# Designing a minibinder against a helical face of a nucleotidyltransferase domain

The surface covered by the binder was a helical face of a polymerase beta nucleotidyltransferase domain-containing protein from the Patescibacteria group. It combined exposed aromatic and aliphatic side chains with polar and charged ones. Every structure and outcome described here is a prediction, and none comes from a binding measurement.

Target sequence: MRLNAKPLKKNKVAIVFLFGSKITKTVHPGSDIDIGVVFEDEKLRIKKPSEVYGDLYQVFSKAFYTSAPDIVYLREAPLSLQFKAINEGKIIYQSSGKYLADYREEVMIKYFDFQFVEDCFNRVLLGKAS

Starting binder, 70 residues: SREEMEREFERLERRVEELMDALKSGRVSRNEAIAEASRYFSEMGRLAMAGAFGREELAELKRRFVRQVL

This is the structural model for those sequences.
Amino acid sequence: MRLNAKPLKKNKVAIVFLFGSKITKTVHPGSDIDIGVVFEDEKLRIKKPSEVYGDLYQVFSKAFYTSAPDIVYLREAPLSLQFKAINEGKIIYQSSGKYLADYREEVMIKYFDFQFVEDCFNRVLLGKAS
Amino acid sequence: SREEMEREFERLERRVEELMDALKSGRVSRNEAIAEASRYFSEMGRLAMAGAFGREELAELKRRFVRQVL
């Protein structure tokens, strides 16, 4: 697999994770490639969404020989998906080690905080109060 | 009592530190350590909230654990 890094740098991509069906090796005709993208910042993606998506689509469709790359902008995704990406995903691109380390730390802290909230919720609703 | 909650919080802190040592020595897997730490952090969070103490200490311990796991 070869990734063209130029559009990734142009679009301020910090990290790319590969996960989902690609990791499980579940392959079907038209199967999806689960590609998680984290940006250095969100400004360009928000200002020029079609240009950013188009650039990423071309990079990943070519790299994985598919017309259906499933591109996920991880910071917009549910926390559970972000945790799955950092815990089980394969890193196939990073602009610097700092962004990866910072992102992983951020997601892990949020994960533990969310688990606490879920525990409190379950204790109230499931009668585990005390 | 607040004092009992503080003692239990401190015991859980030590258990997390022991877990970090076990992870470093390879006695537990990464996923096992994350699952167990989640339980400890949730219990510590409940104590901290009930007793109005230890919030910053818990946050610091979480950061230390996360940095070791990564």
């Amino acid at each position: 697999m070869r990734l063209n890094a130029k559009p990734l740098k142009k679009n301020k991509v910090a990290i790319v994770f590969l996960f989902g069906s690609k990791i499980t090796k579940t392959v079907h005709p038209g199967s999806d490639i689960d590609i998680g993208v984290v940006f250095e910042d969100e400004k360009l993606r928000i200002k020029k969404p079609s240009e950013v998506y188009g650039d990423l689509y071309q990079v990943f469709s070519k790299a994985f020989y598919t017309s259906a790359p499933d591109i996920v902008y991880l910071r917009e995704a549910p926390l559970s998906l972000q945790f799955k990406a950092i815990n089980e995903g394969k890193i196939i691109y990073q602009s610097s080690g700092k962004y990866l380390a910072d992102y992983r730390e951020e997601v892990m802290i949020k994960y533990f905080d969310f688990q606490f909230v879920e525990d409190c919720f379950n204790r109230v609703l499931l009668g585990k109060a005390s | 009592s607040r004092e009992e909650m503080e003692r239990e919080f401190e015991r859980l802190e030590r258990r997390v530190e022991e877990l970090m040592d076990a992870l470093k020595s390879g006695r537990v897997s990464r996923n096992e350590a994350i699952a167990e730490a989640s339980r400890y952090f949730s219990e510590m969070g409940r104590l901290a909230m009930a007793g109005a103490f230890g919030r910053e200490e818990l946050a610091e311990l979480k950061r230390r654990f996360v940095r070791q796991v990564l």

The binder presented its second and third helices to the target. Its Ile34, Ala37, Ser38, Phe41, Phe65 and Val66 gathered around the target's Phe112, while its Lys62 and Arg67 formed salt bridges with the target's Asp113 and Glu105.

A script chose the replacements, all of them in the binder. Each variant was built on the best design so far, called the incumbent, and compared with it.

## 1. S42N

With S42N, the modelled interaction got stronger. Ser42, on the binder's second helix, had rested against the target's Asp119. Asparagine kept that contact and added a hydrogen bond to the backbone of the target's Phe116. Its amide extends farther than a serine hydroxyl, which probably brought the backbone within reach. Elsewhere, the binder's Leu70 gained contact with the target's Met108. This variant became the incumbent.

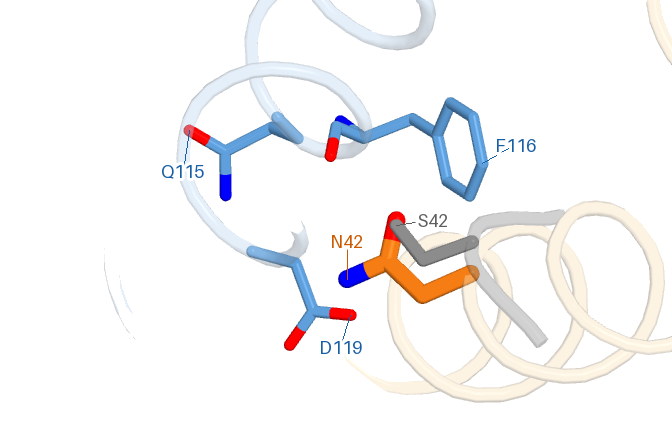
S42N is shown with the old side chain in gray, the new one in orange, and the target's Gln115, Phe116 and Asp119 in blue. In every panel, a dashed line is a polar contact in that particular model; the text goes by what most predictions agree on, which may be fewer bonds.

## 2. F41L+R67E

The predicted effect of F41L+R67E was strongly negative. The variant could not be placed reliably on the target, so only the old contacts offered clues. The binder's Phe41 had lain against the target's Phe112, and Arg67, on the third helix, had paired with the target's Glu105. Leucine offers no aromatic face, and glutamate would put one negative charge near another. Either could have been responsible, and neither was kept.

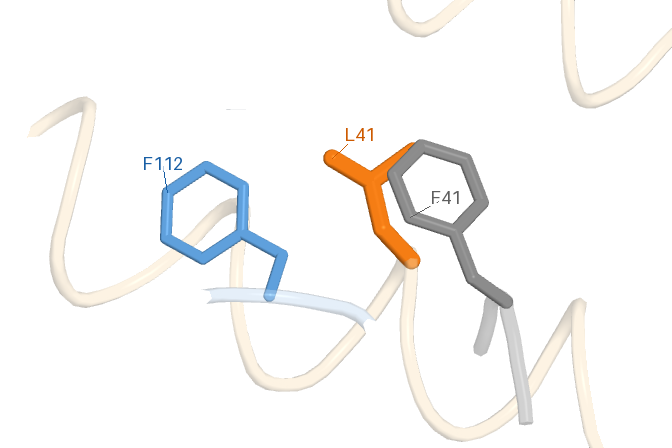
The F41L replacement is shown with the target's Phe112.

## 3. L70A

L70A was predicted to be neutral. Leu70, the binder's last residue, had touched the target's Arg104, Glu105 and Met108, whereas alanine reached only Arg104. The binder's Ile34 also lost contact with the target's Phe83. That these losses mattered so little suggested that leucine had contributed only modestly at this end of the interface. The incumbent stayed.

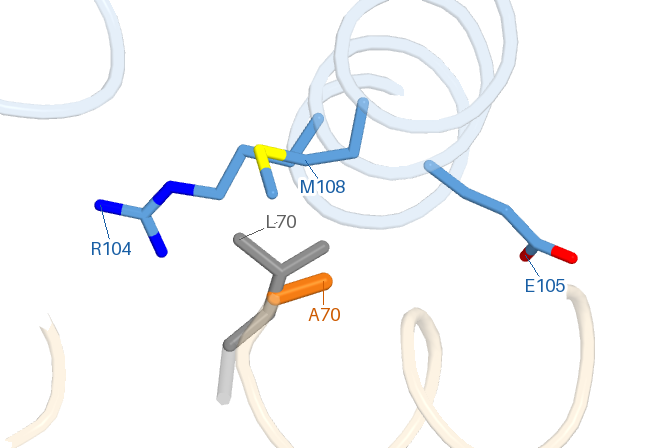
L70A is shown beside the target's Arg104, Glu105 and Met108.

## 4. R46K+R67M

The modelled interface deteriorated sharply with R46K+R67M. On the second helix, Lys46 reproduced the arginine's salt bridge to the target's Asp119 and its position against the like-charged Arg123. Met67, being uncharged, gave up the salt bridge to the target's Glu105 and only grazed that residue. The lost charge pair was the more obvious explanation, although neither replacement was tested alone. Both were discarded.

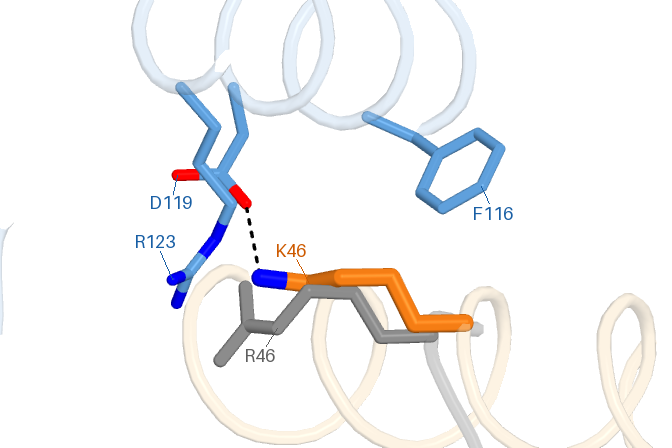
R46K is shown with the target's Phe116, Asp119 and Arg123.

## 5. G45D+R46Q

G45D+R46Q was expected to hurt considerably. The binder's Gly45 had only brushed the target's Phe116. Aspartate made fuller contact but brought a negative charge close to the target's Asp113. Gln46 lay against the target's Phe116 and Arg123 and hydrogen-bonded to the latter, removing a like-charge pairing but also the salt bridge to Asp119.

The binder's Asn42 traded its backbone hydrogen bond for one to Asp119, and its Ile34 lost contact with Phe83. Making the binder more negative opposite two target aspartates plausibly outweighed the new contacts. The incumbent was retained.

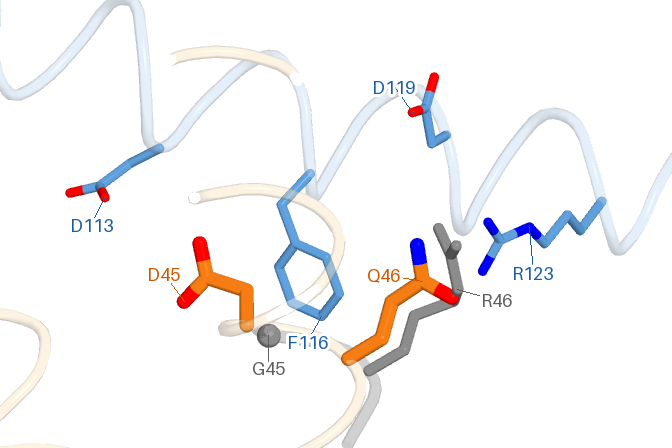
G45D and R46Q are shown among the target's Asp113, Phe116, Asp119 and Arg123.

## 6. I34Y+V66L

I34Y+V66L was predicted to be highly deleterious, and it was dropped. No dependable bound arrangement emerged. In the incumbent, Ile34 on the second helix had fitted against the target's Phe83, Met108 and Phe112, while Val66 on the third met Glu105, Met108, Ile109 and Phe112. Both replacements enlarged side chains in this closely fitted region. Crowding was therefore a reasonable guess, though it could not be assigned to either position.

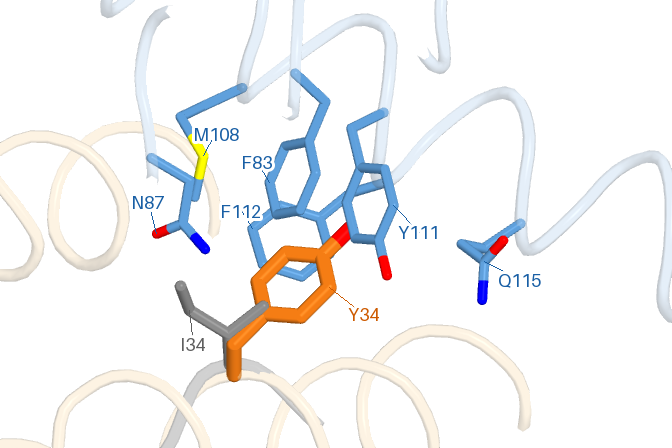
I34Y is shown with the variant laid onto the earlier design's pose, near the target's Phe83, Asn87, Met108, Tyr111, Phe112 and Gln115.

## 7. S38I+L70W

For S38I+L70W, the modelled interface improved. Ser38, on the second helix, had touched the target's Phe112. Isoleucine kept that contact and extended to Gln115, offering a nonpolar surface that suits an aromatic neighbour. At the binder's terminus, Trp70 retained the target's Arg104 and Met108 and exchanged Glu105 for Ile86. A broad indole ring can cover both hydrophobic residues and the aliphatic stem of an arginine.

There were losses too: the binder's Ile34 left Phe112, Val66 left Ile109, and Arg67 lay less closely against Glu105 while keeping its salt bridge. Better nonpolar coverage probably compensated, but the credit could not be divided between the replacements. Both entered the new incumbent.

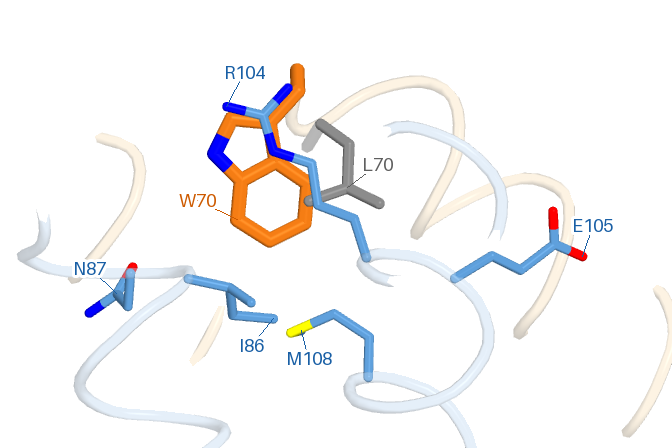
L70W is shown with the target's Ile86, Asn87, Arg104, Glu105 and Met108.

## 8. K24R+M49L

K24R+M49L left the modelled interaction essentially unchanged. Position 24, on the binder's first helix, did not engage the target consistently as either lysine or arginine. Met49, on the second, had skimmed the target's Phe116 and Cys120, and leucine settled more closely against Phe116. This added hydrophobic contact brought no evident net gain, and the pair was not adopted.

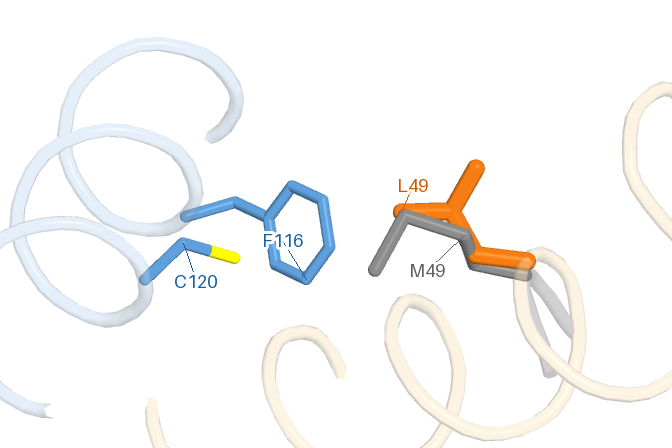
M49L is shown beside the target's Phe116 and Cys120.

## 9. N42S

The modelled interaction got weaker with N42S. The binder's Asn42 had lain against the target's Phe116 and Asp119 and hydrogen-bonded to the Phe116 backbone. Serine lost the bond and made only glancing contact with Gln115, Phe116 and Asp119. This reversal agreed with the first variant in a different sequence background, supporting the inference that the amide's reach mattered. Asn42 stayed.

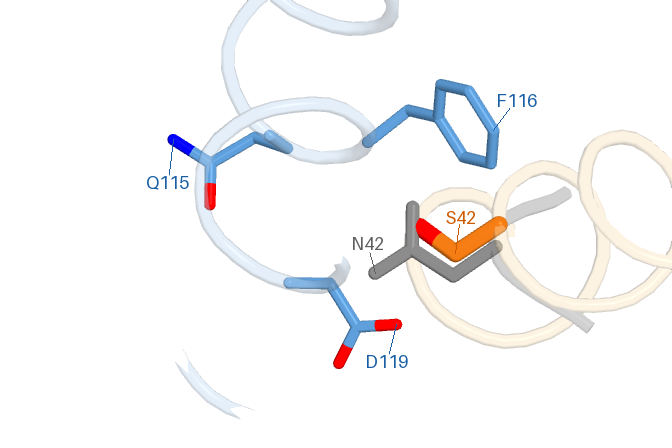
N42S is shown with the target's Gln115, Phe116 and Asp119.

## 10. E13A+Q68A

The predicted effect of E13A+Q68A was negligible. Glu13 on the binder's first helix and Gln68 on its third had no lasting contact with the target, and neither did the alanines. Alanine generally sits comfortably in a helix, so little was probably disturbed. The incumbent remained in place.

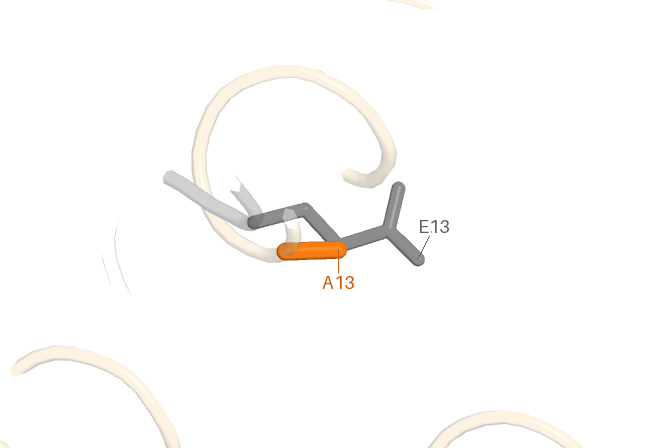
E13A is shown with no target residue close enough to be drawn.

## 11. A52Q

A52Q was expected neither to help nor to hurt. Ala52 sat in the loop between the binder's second and third helices, clear of the target. Glutamine added length and hydrogen-bonding capacity but found no regular partner across the interface. It was not carried forward.

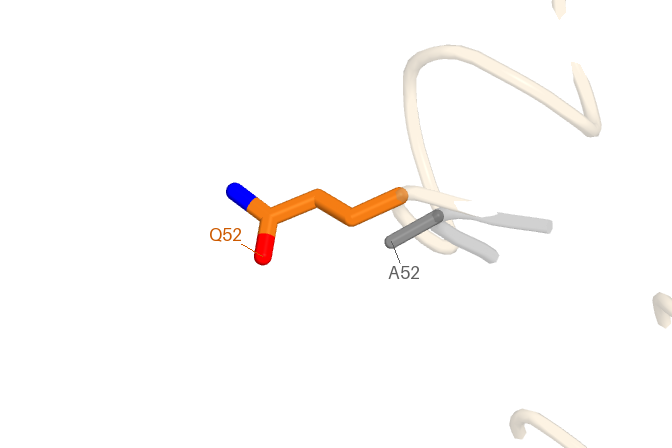
A52Q is shown without target residues, as none lies close enough.

## 12. Y40R

With Y40R, the modelled interface neither improved nor deteriorated appreciably. Although Tyr40 was next to Phe41 in the binder's sequence, neither it nor the arginine made persistent contact with the target. Successive residues of a helix point about 100 degrees apart, which may explain why so large a chemical change passed unnoticed. Tyr40 was retained.

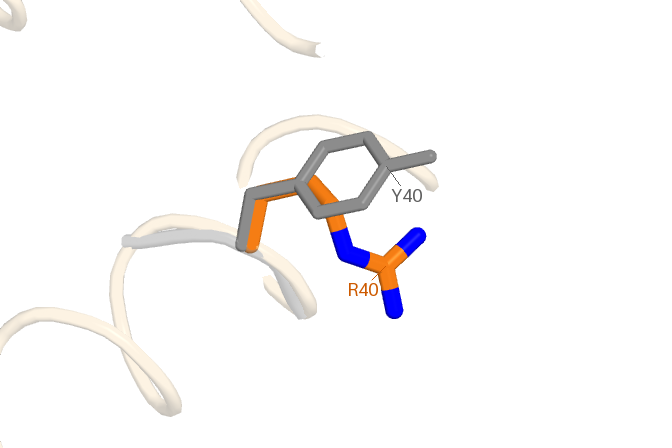
Y40R is shown, with the target's residues too distant to be included.

## 13. V66A

V66A was predicted to be roughly neutral. The binder's Val66 had contacted the target's Glu105, Met108 and Phe112, and alanine lost only Phe112. Meanwhile, the binder's Arg63, Arg67 and Trp70 gained close contacts with the target's Ile109, Glu105 and Asn87, respectively. These adjustments may have offset the smaller side chain. The incumbent kept valine.

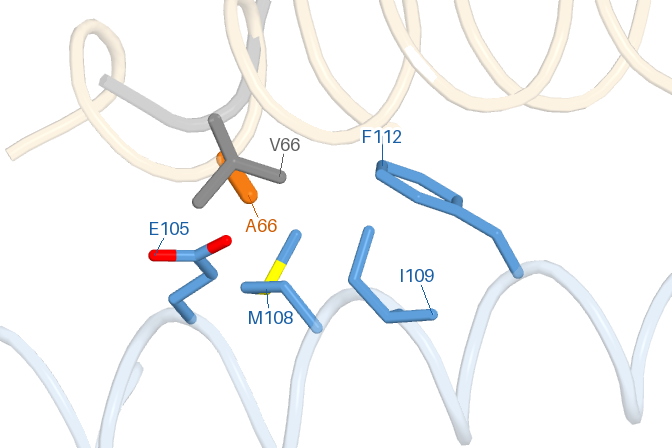
V66A is shown with the target's Glu105, Met108, Ile109 and Phe112.

## 14. N31M+I38Y

The modelled interaction became much weaker with N31M+I38Y. Asn31, near the start of the binder's second helix, had hydrogen-bonded to the target's Asn87. Methionine gave up that bond for contact with Phe83 and Asn87. Tyr38 still met the target's Phe112 but lost the isoleucine's contact with Gln115. A new salt bridge between the binder's Arg63 and the target's Glu105 did not make up the difference. The lost hydrogen bond, a poorly fitting ring, or both could have been the cause. Neither replacement was kept.

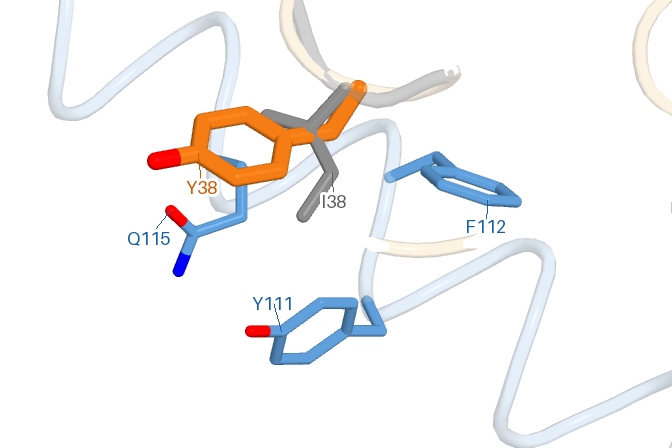
I38Y is shown beside the target's Tyr111, Phe112 and Gln115.

## 15. E4A

E4A had no appreciable predicted effect. Position 4, early in the binder's first helix, did not engage the target before or after the replacement. Its negative charge apparently mattered little to the interface, and the incumbent stood.

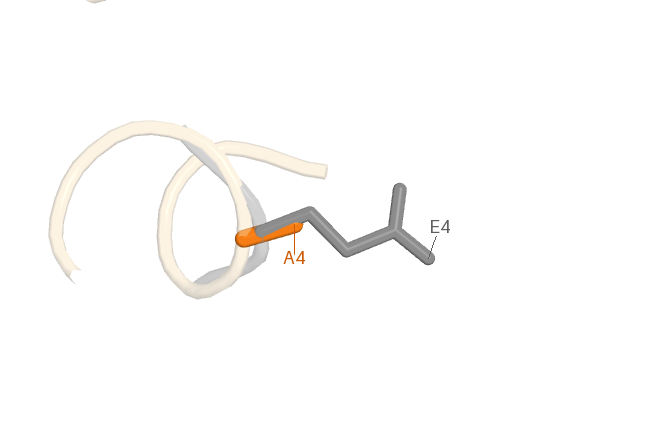
E4A is shown with no target residue near enough to appear.

## 16. F41L+N42Y

F41L+N42Y was predicted to be severely deleterious. Its position on the target was too uncertain for new contacts to be read. The pair removed both the binder's aromatic ring against the target's Phe112 and the amide that had bonded to the Phe116 backbone, and tyrosine may have been too bulky there. Both variants containing F41L fared badly, but each carried another replacement, so leucine's own effect remained unresolved. The incumbent was kept.

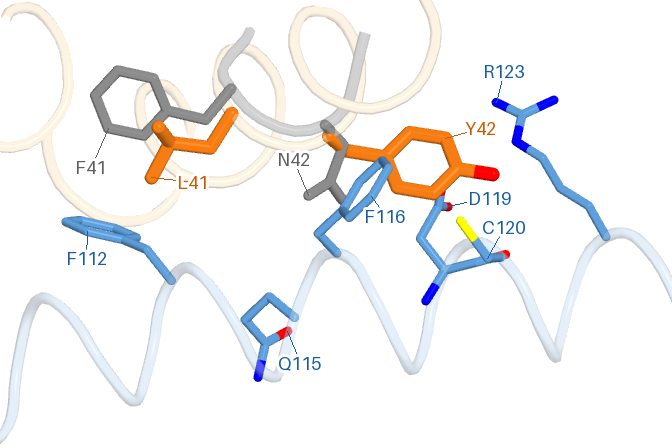
F41L and N42Y are shown with the variant laid onto the earlier design's pose, near the target's Phe112, Gln115, Phe116, Asp119, Cys120 and Arg123.

## The resulting design

The best design overall was variant 7, carrying S38I+S42N+L70W. Its modelled interaction was far stronger than that of the starting binder, and its interface was predicted with confidence.

Final sequence: SREEMEREFERLERRVEELMDALKSGRVSRNEAIAEAIRYFNEMGRLAMAGAFGREELAELKRRFVRQVW

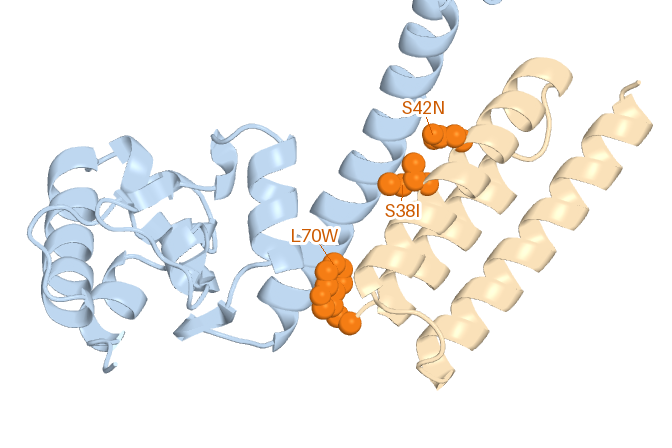
The whole final complex is shown with the target in pale blue, the binder in pale orange, and the side chains that differ from the start as orange spheres.

## What this target wanted from a binder

The predictions favored a nonpolar centre around the target's Phe112, supplied by the binder's Ile38, Phe41, Phe65 and Val66, with Ile34 covering the target's Phe83 and Met108. Position 66 tolerated alanine. A broad aromatic side chain at position 70, against the target's Ile86, Arg104 and Met108, was favored in combination with Ile38.

Around this centre, the best supported preference was asparagine over serine at position 42, where it reached the target's Phe116 backbone. The favored design also kept Asn31 opposite the target's Asn87, and positive side chains at binder positions 46, 62 and 67 opposite the target's Asp119, Asp113 and Glu105.

The predictions argued against acidic residues at 45 or 67, loss of the positive charge at 46 or 67, tyrosine at 34, 38 or 42, leucine at 41 or 66, and methionine at 31. Each of these warnings came from paired replacements and so remained provisional. Replacements away from the interface offered no predicted gain.